Engineer: What is the target?

Analyst: A bacterial protein containing a peptidase M15A C-terminal domain. The site combines helix, strand and loop, with charged, small polar and aromatic side chains. Nothing here is measured: every structure and outcome is a computed prediction.

Engineer: The target sequence is: MTRGTPVSAHLVWEEICCGCHRRGCADGCTGGALDPAVADLFERIRASCSSYLGRDCPIRVSSGVRCPAHNRRVGGAAESAHLEGKALDLLCPEGLSLEIFWAVCGQEAGDGGFGKYHWGAHVDTRTHPPCRRWSVL

The starting binder, a nanobody numbered sequentially along its chain, is: QVQLVESGGGLVQPGGSLRLSCVDSRSIPFVPHMNWYRQAPGKERELVAALLEYELLYYADSVKGRFTISRDNAKNTVYLQMRDLKPEDTAVYYCNLMNSDSYFPNPWGQGTQVTVSS

Computed backbone of the complex, before any changes:
């Protein structure tokens, strides 16, 4: 079993660190750290999805922390919450419809940000301004 | 502004294969979120396949099992290998970066036409 530094009950650091860190980013990226509030948000989403399905529902992170250079490479916004480790992009889990997954993410995000993707969702814990909602469809 | 250039389209019979290429002019290795879209005449653009962080892949249900997205890091190129092509796959195919933080920051390229007909 591969182990990494725990971030939460179901996340280890390697699942959320800057994608460029594992490739030896020339800008000296150390991979960053996830804000505990968004890790808690992830766990609430995962628990809600599991409850809906009546079984354990693993959720994959498709983007976590981004260093400035990596954020630019992937076309991220200059003020992206991913830069501060306050956002996660999540893949819609197997067995759950996209519409249900979006509803769970939006509800659990509360005053935080929520954005729709065709493959999943963005969630973040920024509350200024509160309750940001958008679609990338 | 990032320029992504699509190529490899063409005319093919049903059941045929094509491989599309998307080249990132920035020549930056290991760029996730370089995604393939398509748009048929009179229809909205739709996501076909996505190359995500942590080696994750996504495919639309309509192409799952027939299309494969891949990357050649040495050439900074993302490929869409299309097999068992059907007339409903006829469209202009585009690649682009997509992120949830804001609007599409990158303009769409000209795309590459794929036509599947007998």
């Amino acid at each position: 079993m591969t182990r990494g530094t725990p971030v939460s009950a179901h996340l280890v650091w390697e699942e959320i660190c800057c994608g460029c860190h594992r490739r030896g980013c020339a800008d000296g990226c150390t991979g960053g750290a996830l804000d505990p509030a968004v890790a808690d948000l992830f766990e609430r989403i995962r628990a809600s999805c599991s409850s809906y399905l009546g079984r354990d529902c693993p959720i994959r992170v498709s983007s976590g922390v981004r260093c400035p250079a990596h954020n630019r490479r992937v076309g991220g916004a200059a003020e992206s919450a991913h830069l501060e480790g306050k956002a996660l992009d999540l893949l819609c889990p197997e067995g759950l419809s996209l519409e249900i997954f979006w509803a769970v993410c939006g509800q659990e995000a509360g005053d935080g940000g929520f954005g729709k993707y065709h493959w999943g969702a963005h969630v973040d814990t920024r509350t200024h301004p509160p309750c940001r909602r958008w679609s990338v469809l | 502004q990032v320029q992504l250039v699509e190529s490899g389209g063409g005319l093919v019979q049903p059941g045929g294969s094509l491989r599309l290429s998307c080249v990132d002019s920035r020549s930056i290795p290991f760029v996730p979120h370089m995604n393939w879209y398509r748009q048929a005449p009179g229809k909205e653009r739709e996501l076909v396949a996505a190359l995500l962080e942590y080696e994750l892949l996504y495919y639309a249900d309509s192409v799952k099992g027939r299309f494969t997205i891949s990357r050649d890091n040495a050439k900074n190129t993302v490929y869409l290998q299309m097999r068992d092509l059907k007339p409903e796959d006829t469209a202009v195919y585009y690649c682009n970066l997509m992120n949830s933080d804001s609007y599409f920051p990158n303009p769409w390229g000209q795309g590459t036409q794929v036509t599947v007909s007998s």

Each mutant is compared with the parent sequence, meaning the best design so far. Is E53→Y harmful or helpful?

Analyst: Very harmful, the prediction suggests. The binder's E53, in CDR2, hydrogen-bonds to the target's H70 and pairs backbone to backbone with its S62. With tyrosine, no reliable binding arrangement emerges. A bulky, neutral ring probably suits this polar spot poorly.

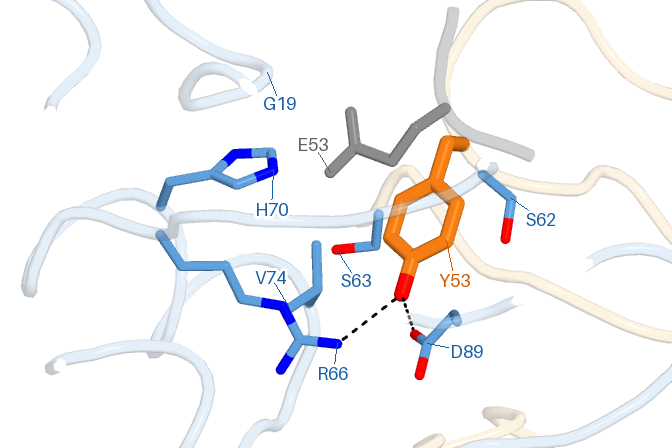
E53→Y near the target's S62, R66 and H70, with the old side chain gray, the new one orange and target residues blue. Throughout, dashed lines are the polar contacts of just the one model drawn; the text goes by what most predictions agree on, which may be fewer bonds.

Engineer: Briefly: Y54→F and binding?

Analyst: Predicted to impair it. This CDR2 tyrosine lies against the target's E15, I16 and V61 to S63, and hydrogen-bonds to the target backbone at I16, C17 and G64. Phenylalanine lacks only the hydroxyl, yet the placement becomes uncertain, so a polar group seems useful here.

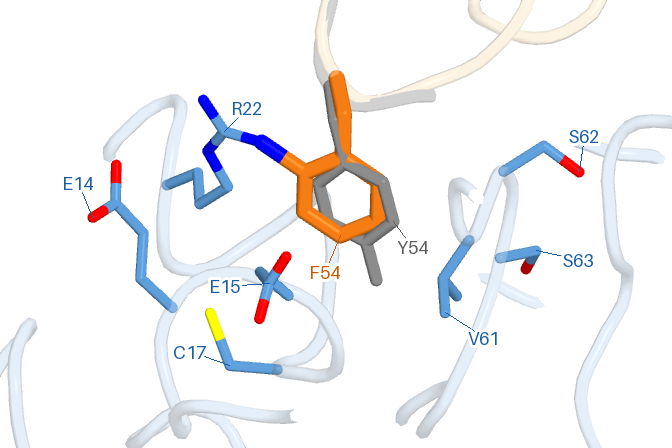
Y54→F near the target's E15, C17 and S62.

Engineer: Does V31→G strengthen the binder's hold?

Analyst: No, predicted binding gets weaker. The CDR1 valine only grazes the target's R73, and glycine grazes both R73 and V74. These contacts don't explain the loss, though glycine may loosen the loop.

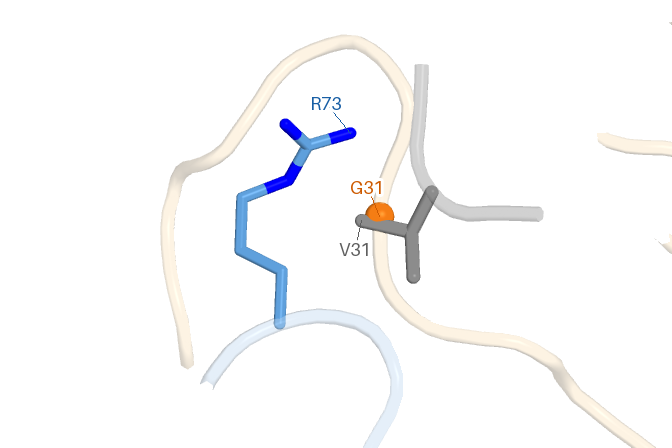
V31→G beside the target's R73.

Engineer: Is P32→Y + E53→Y + Y103→R likely to gain or lose affinity?

Analyst: Likely to lose a great deal. In the parent sequence, CDR1's P32 rests on the target's H70 and V74, while CDR3's Y103 has no lasting contact. The mutant has no dependable placement. E53→Y is very damaging alone, so the other swaps can't be judged.

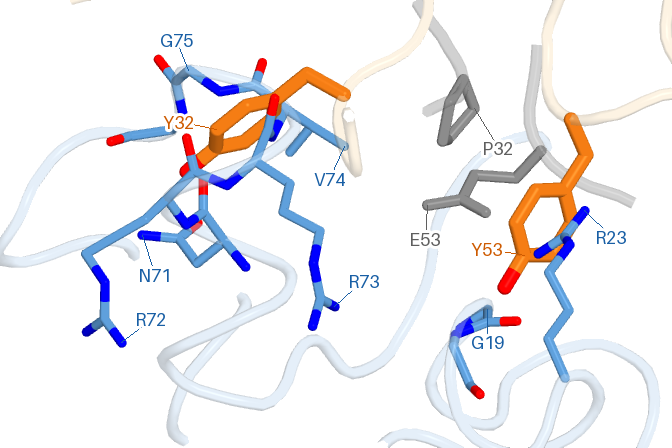
P32→Y and E53→Y laid onto the earlier design's pose, near the target's R23, R73 and V74.

Engineer: Categorise F30→M: affinity-enhancing, affinity-reducing or affinity-neutral.

Analyst: Affinity-neutral, as modelled. CDR1's F30 leans on the target's R23, whereas methionine finds no steady partner. Elsewhere, the binder's D101 trades its salt bridge with the target's R66 for a hydrogen bond to the backbone of A81. The ring's contact looks dispensable.

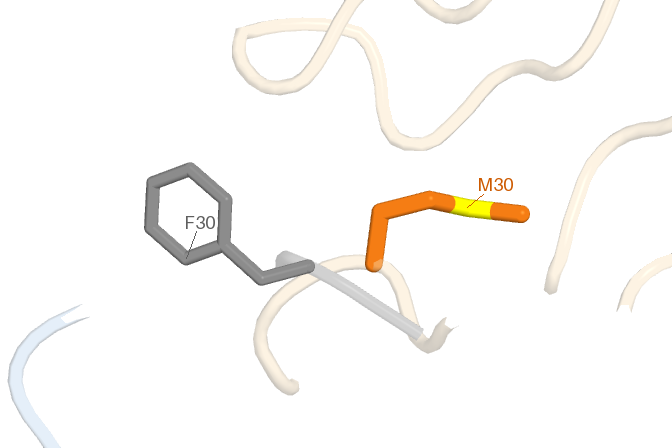
F30→M with the old binder laid onto the new pose, where no target residue is near enough to draw.

Engineer: Is binding better after L97→Y, or not?

Analyst: It's predicted to be worse. The CDR3 leucine sits against the target's V74, a good match of two nonpolar side chains. Tyrosine loses that contact, perhaps because its larger ring fits badly.

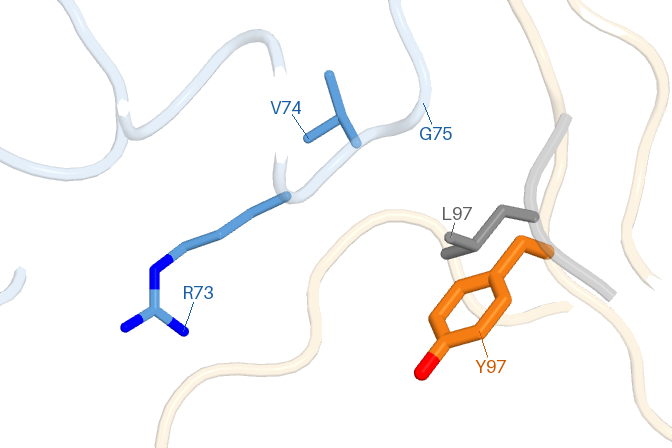
L97→Y near the target's R73, V74 and G75.

Engineer: Is Y54→N + L57→T + M98→E harmful or helpful?

Analyst: Helpful, by the prediction, and this becomes the parent sequence. N54 gives up tyrosine's broad contacts but stays polar, hydrogen-bonding to the backbone of the target's S62. Also in CDR2, T57 brushes the target's L91, where leucine had no steady contact. In CDR3, E98 keeps methionine's contact with the target's Y117 and adds a hydrogen bond to W119.

The binder's E53 loses its backbone pairing but gains a hydrogen bond to the target's S63 and a salt bridge to R66, while nearing the like-charged D89. No single swap can take the credit.

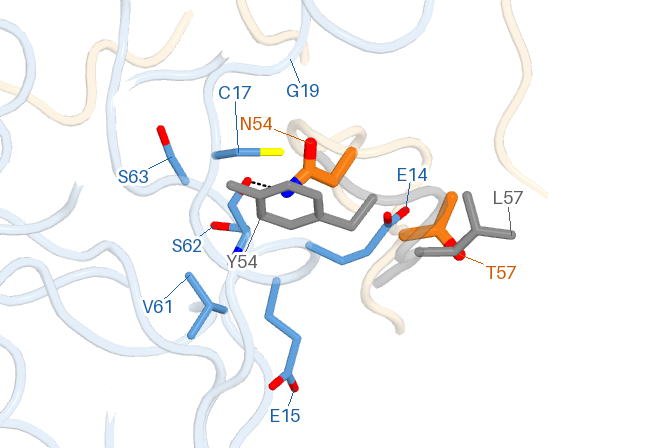
Y54→N and L57→T near the target's E15, V61 and S62.

Engineer: Briefly: P32→Q + L52→F + D101→Y and binding?

Analyst: Expected to impair it severely. Glutamine at 32 just shifts a faint contact from the target's V74 to R73. In CDR2, F52 meets the same target residues as leucine: S62, L91 and W119. CDR3's D101, however, forms a salt bridge with the target's R66 and hydrogen bonds to S80 and the A77 backbone. Tyrosine abandons these for the target's V74 to G76. Losing the charge is a plausible cause, but it isn't isolated.

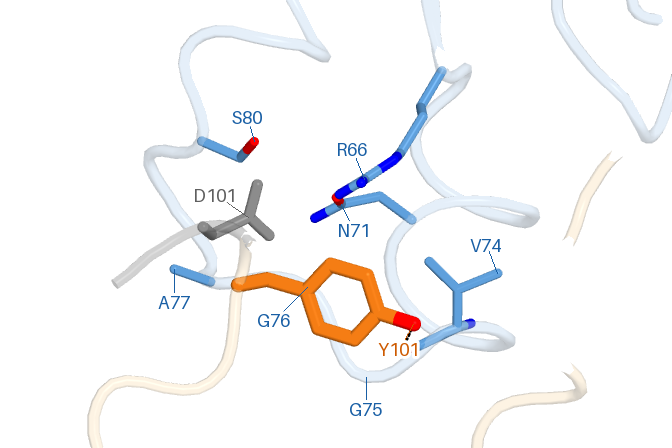
D101→Y near the target's R66, V74, A77 and S80.

Engineer: Does F30→Y + S100→L + S102→Y strengthen the hold?

Analyst: No, predicted binding stays roughly where it is. Y30 lies more fully on the target's R73 than phenylalanine does. In CDR3, L100 gives up serine's hydrogen bonds to the target's R66, D89 and H122 and settles against V74. Y102, like serine, only skims the target's Y117 and W134. Added packing may offset the lost polar bonds.

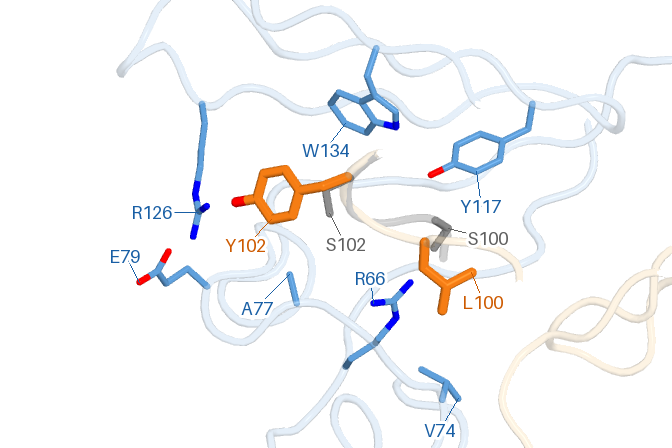
S100→L and S102→Y near the target's R66, V74, Y117 and W134.

Engineer: Is E53→Y likely to gain or lose affinity in the current parent sequence?

Analyst: Likely to lose heavily. The glutamate now engages the target's S63, H70 and R66, and tyrosine again leaves the complex without a credible arrangement. The acid seems well worth keeping despite the target's nearby D89.

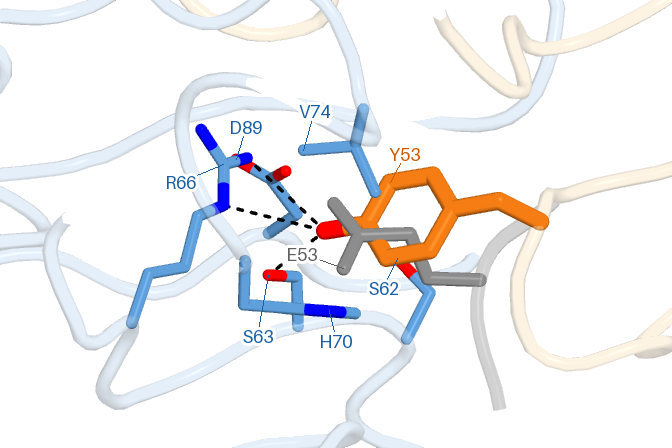
E53→Y near the target's S63, R66, H70 and D89.

Engineer: How would you categorise L52→R?

Analyst: Affinity-reducing, as computed. Arginine gains a salt bridge to the target's D89 and a hydrogen bond to S62, but loses leucine's contact with L91. The new bonds probably don't repay putting a charge into the nonpolar patch beside the target's W119.

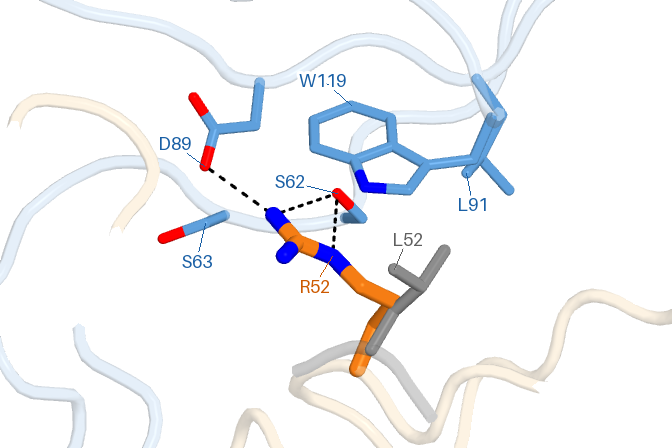
L52→R near the target's S62, D89, L91 and W119.

Engineer: Is binding better after L52→M, or not?

Analyst: Not better; the prediction is about unchanged. Methionine keeps leucine's contacts with the target's S62, L91 and W119. A nonpolar chain of similar size appears to serve equally well, and leucine stays.

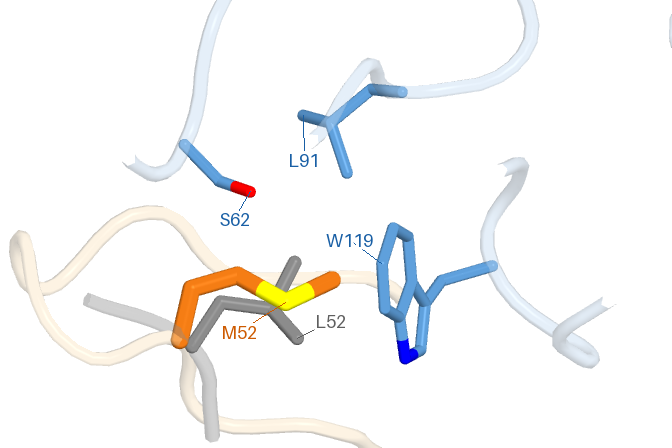
L52→M beside the target's S62, L91 and W119.

Engineer: Is L56→I harmful or helpful?

Analyst: Helpful in the model, so it joins the parent sequence. Both side chains at this CDR2 position touch the target's S62 and L91. Nearby, the backbone of the binder's T57 gains a hydrogen bond to the target's R60, although the binder's S100 loses its bonds to D89 and H122. Isoleucine branches closer to the backbone and may steady the loop.

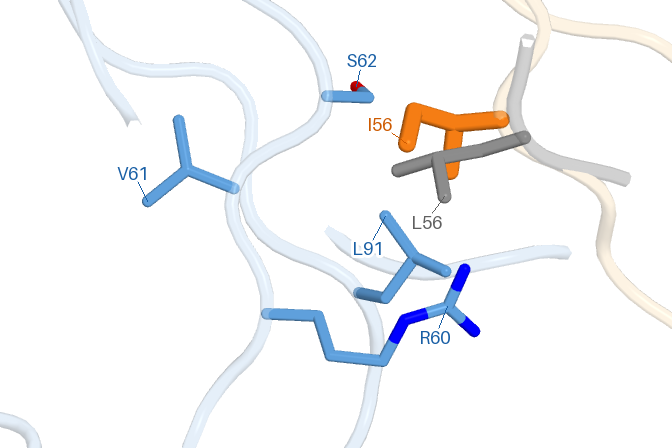
L56→I near the target's R60, S62 and L91.

Engineer: Briefly: S102→G and binding?

Analyst: Predicted to improve it, and the swap is carried forward. Serine only skims the target's Y117 and W134, whereas glycine's backbone hydrogen-bonds to Y117. The binder's N99 loses its own bond to that tyrosine but settles on the target's G75, and the binder's S100 pairs with the target backbone at V74. Glycine's flexibility may let CDR3 fit more closely.

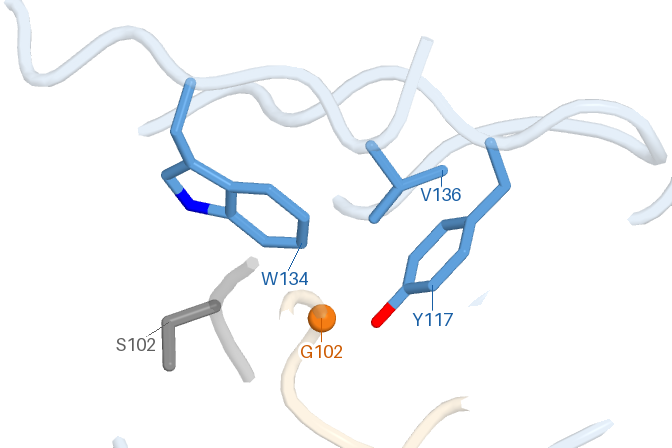
S102→G near the target's Y117, W134 and V136.

Engineer: Does L52→F strengthen the hold?

Analyst: No, modelled binding gets weaker. The ring still meets the target's S62, L91 and W119, but CDR1 suffers: F30 leaves the target's V74 and G75, and V31 loses its backbone pairing with the target's R73. The rigid bulk may nudge the binder out of position.

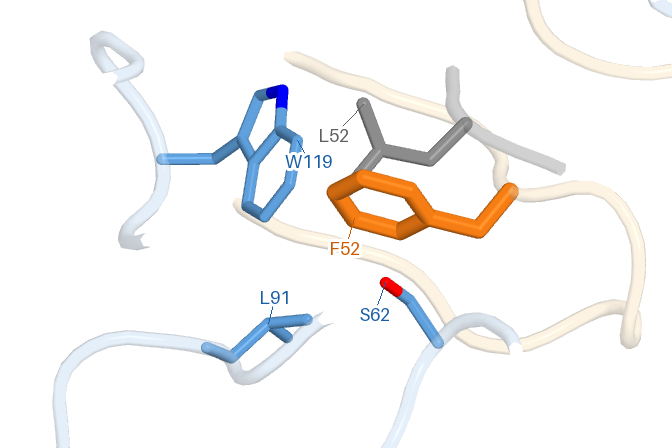
L52→F beside the target's S62, L91 and W119.

Engineer: Which design is best overall?

Analyst: The one carrying Y54→N + L56→I + L57→T + M98→E + S102→G. It is predicted to bind far better than the start, with a confidently modelled interface.

Its sequence is: QVQLVESGGGLVQPGGSLRLSCVDSRSIPFVPHMNWYRQAPGKERELVAALLENEITYYADSVKGRFTISRDNAKNTVYLQMRDLKPEDTAVYYCNLENSDGYFPNPWGQGTQVTVSS

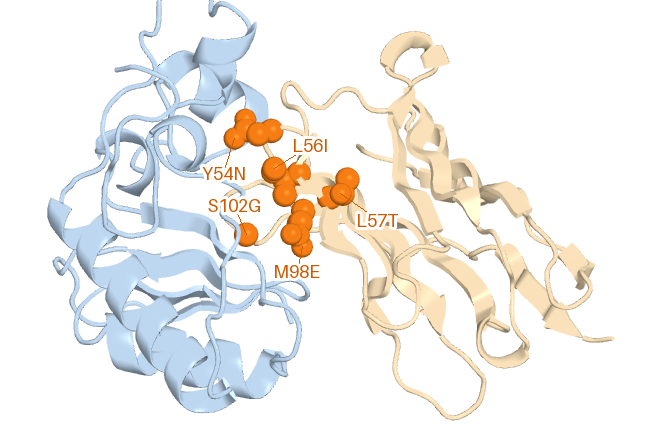
The whole final complex, with the target pale blue, the binder pale orange and side chains that differ from the start as orange spheres.

Engineer: So what does this target want from a binder?

Analyst: The predictions favor acids at binder positions 53 and 101, both reaching the target's R66. The evidence is firmest for 53, since 101 changes only alongside other swaps. Against the target's L91 and W119, they favor a medium-sized nonpolar chain at 52, either leucine or methionine, with isoleucine nearby at 56.

They also favor a hydrogen-bonding side chain at 54, and glycine at 102, where CDR3's backbone meets the target's Y117. N54, T57 and E98 are supported only as a set. Position 30 appears tolerant.

The swaps they argue against are tyrosine at 53 or 97, arginine or phenylalanine at 52, phenylalanine at 54 and glycine at 31.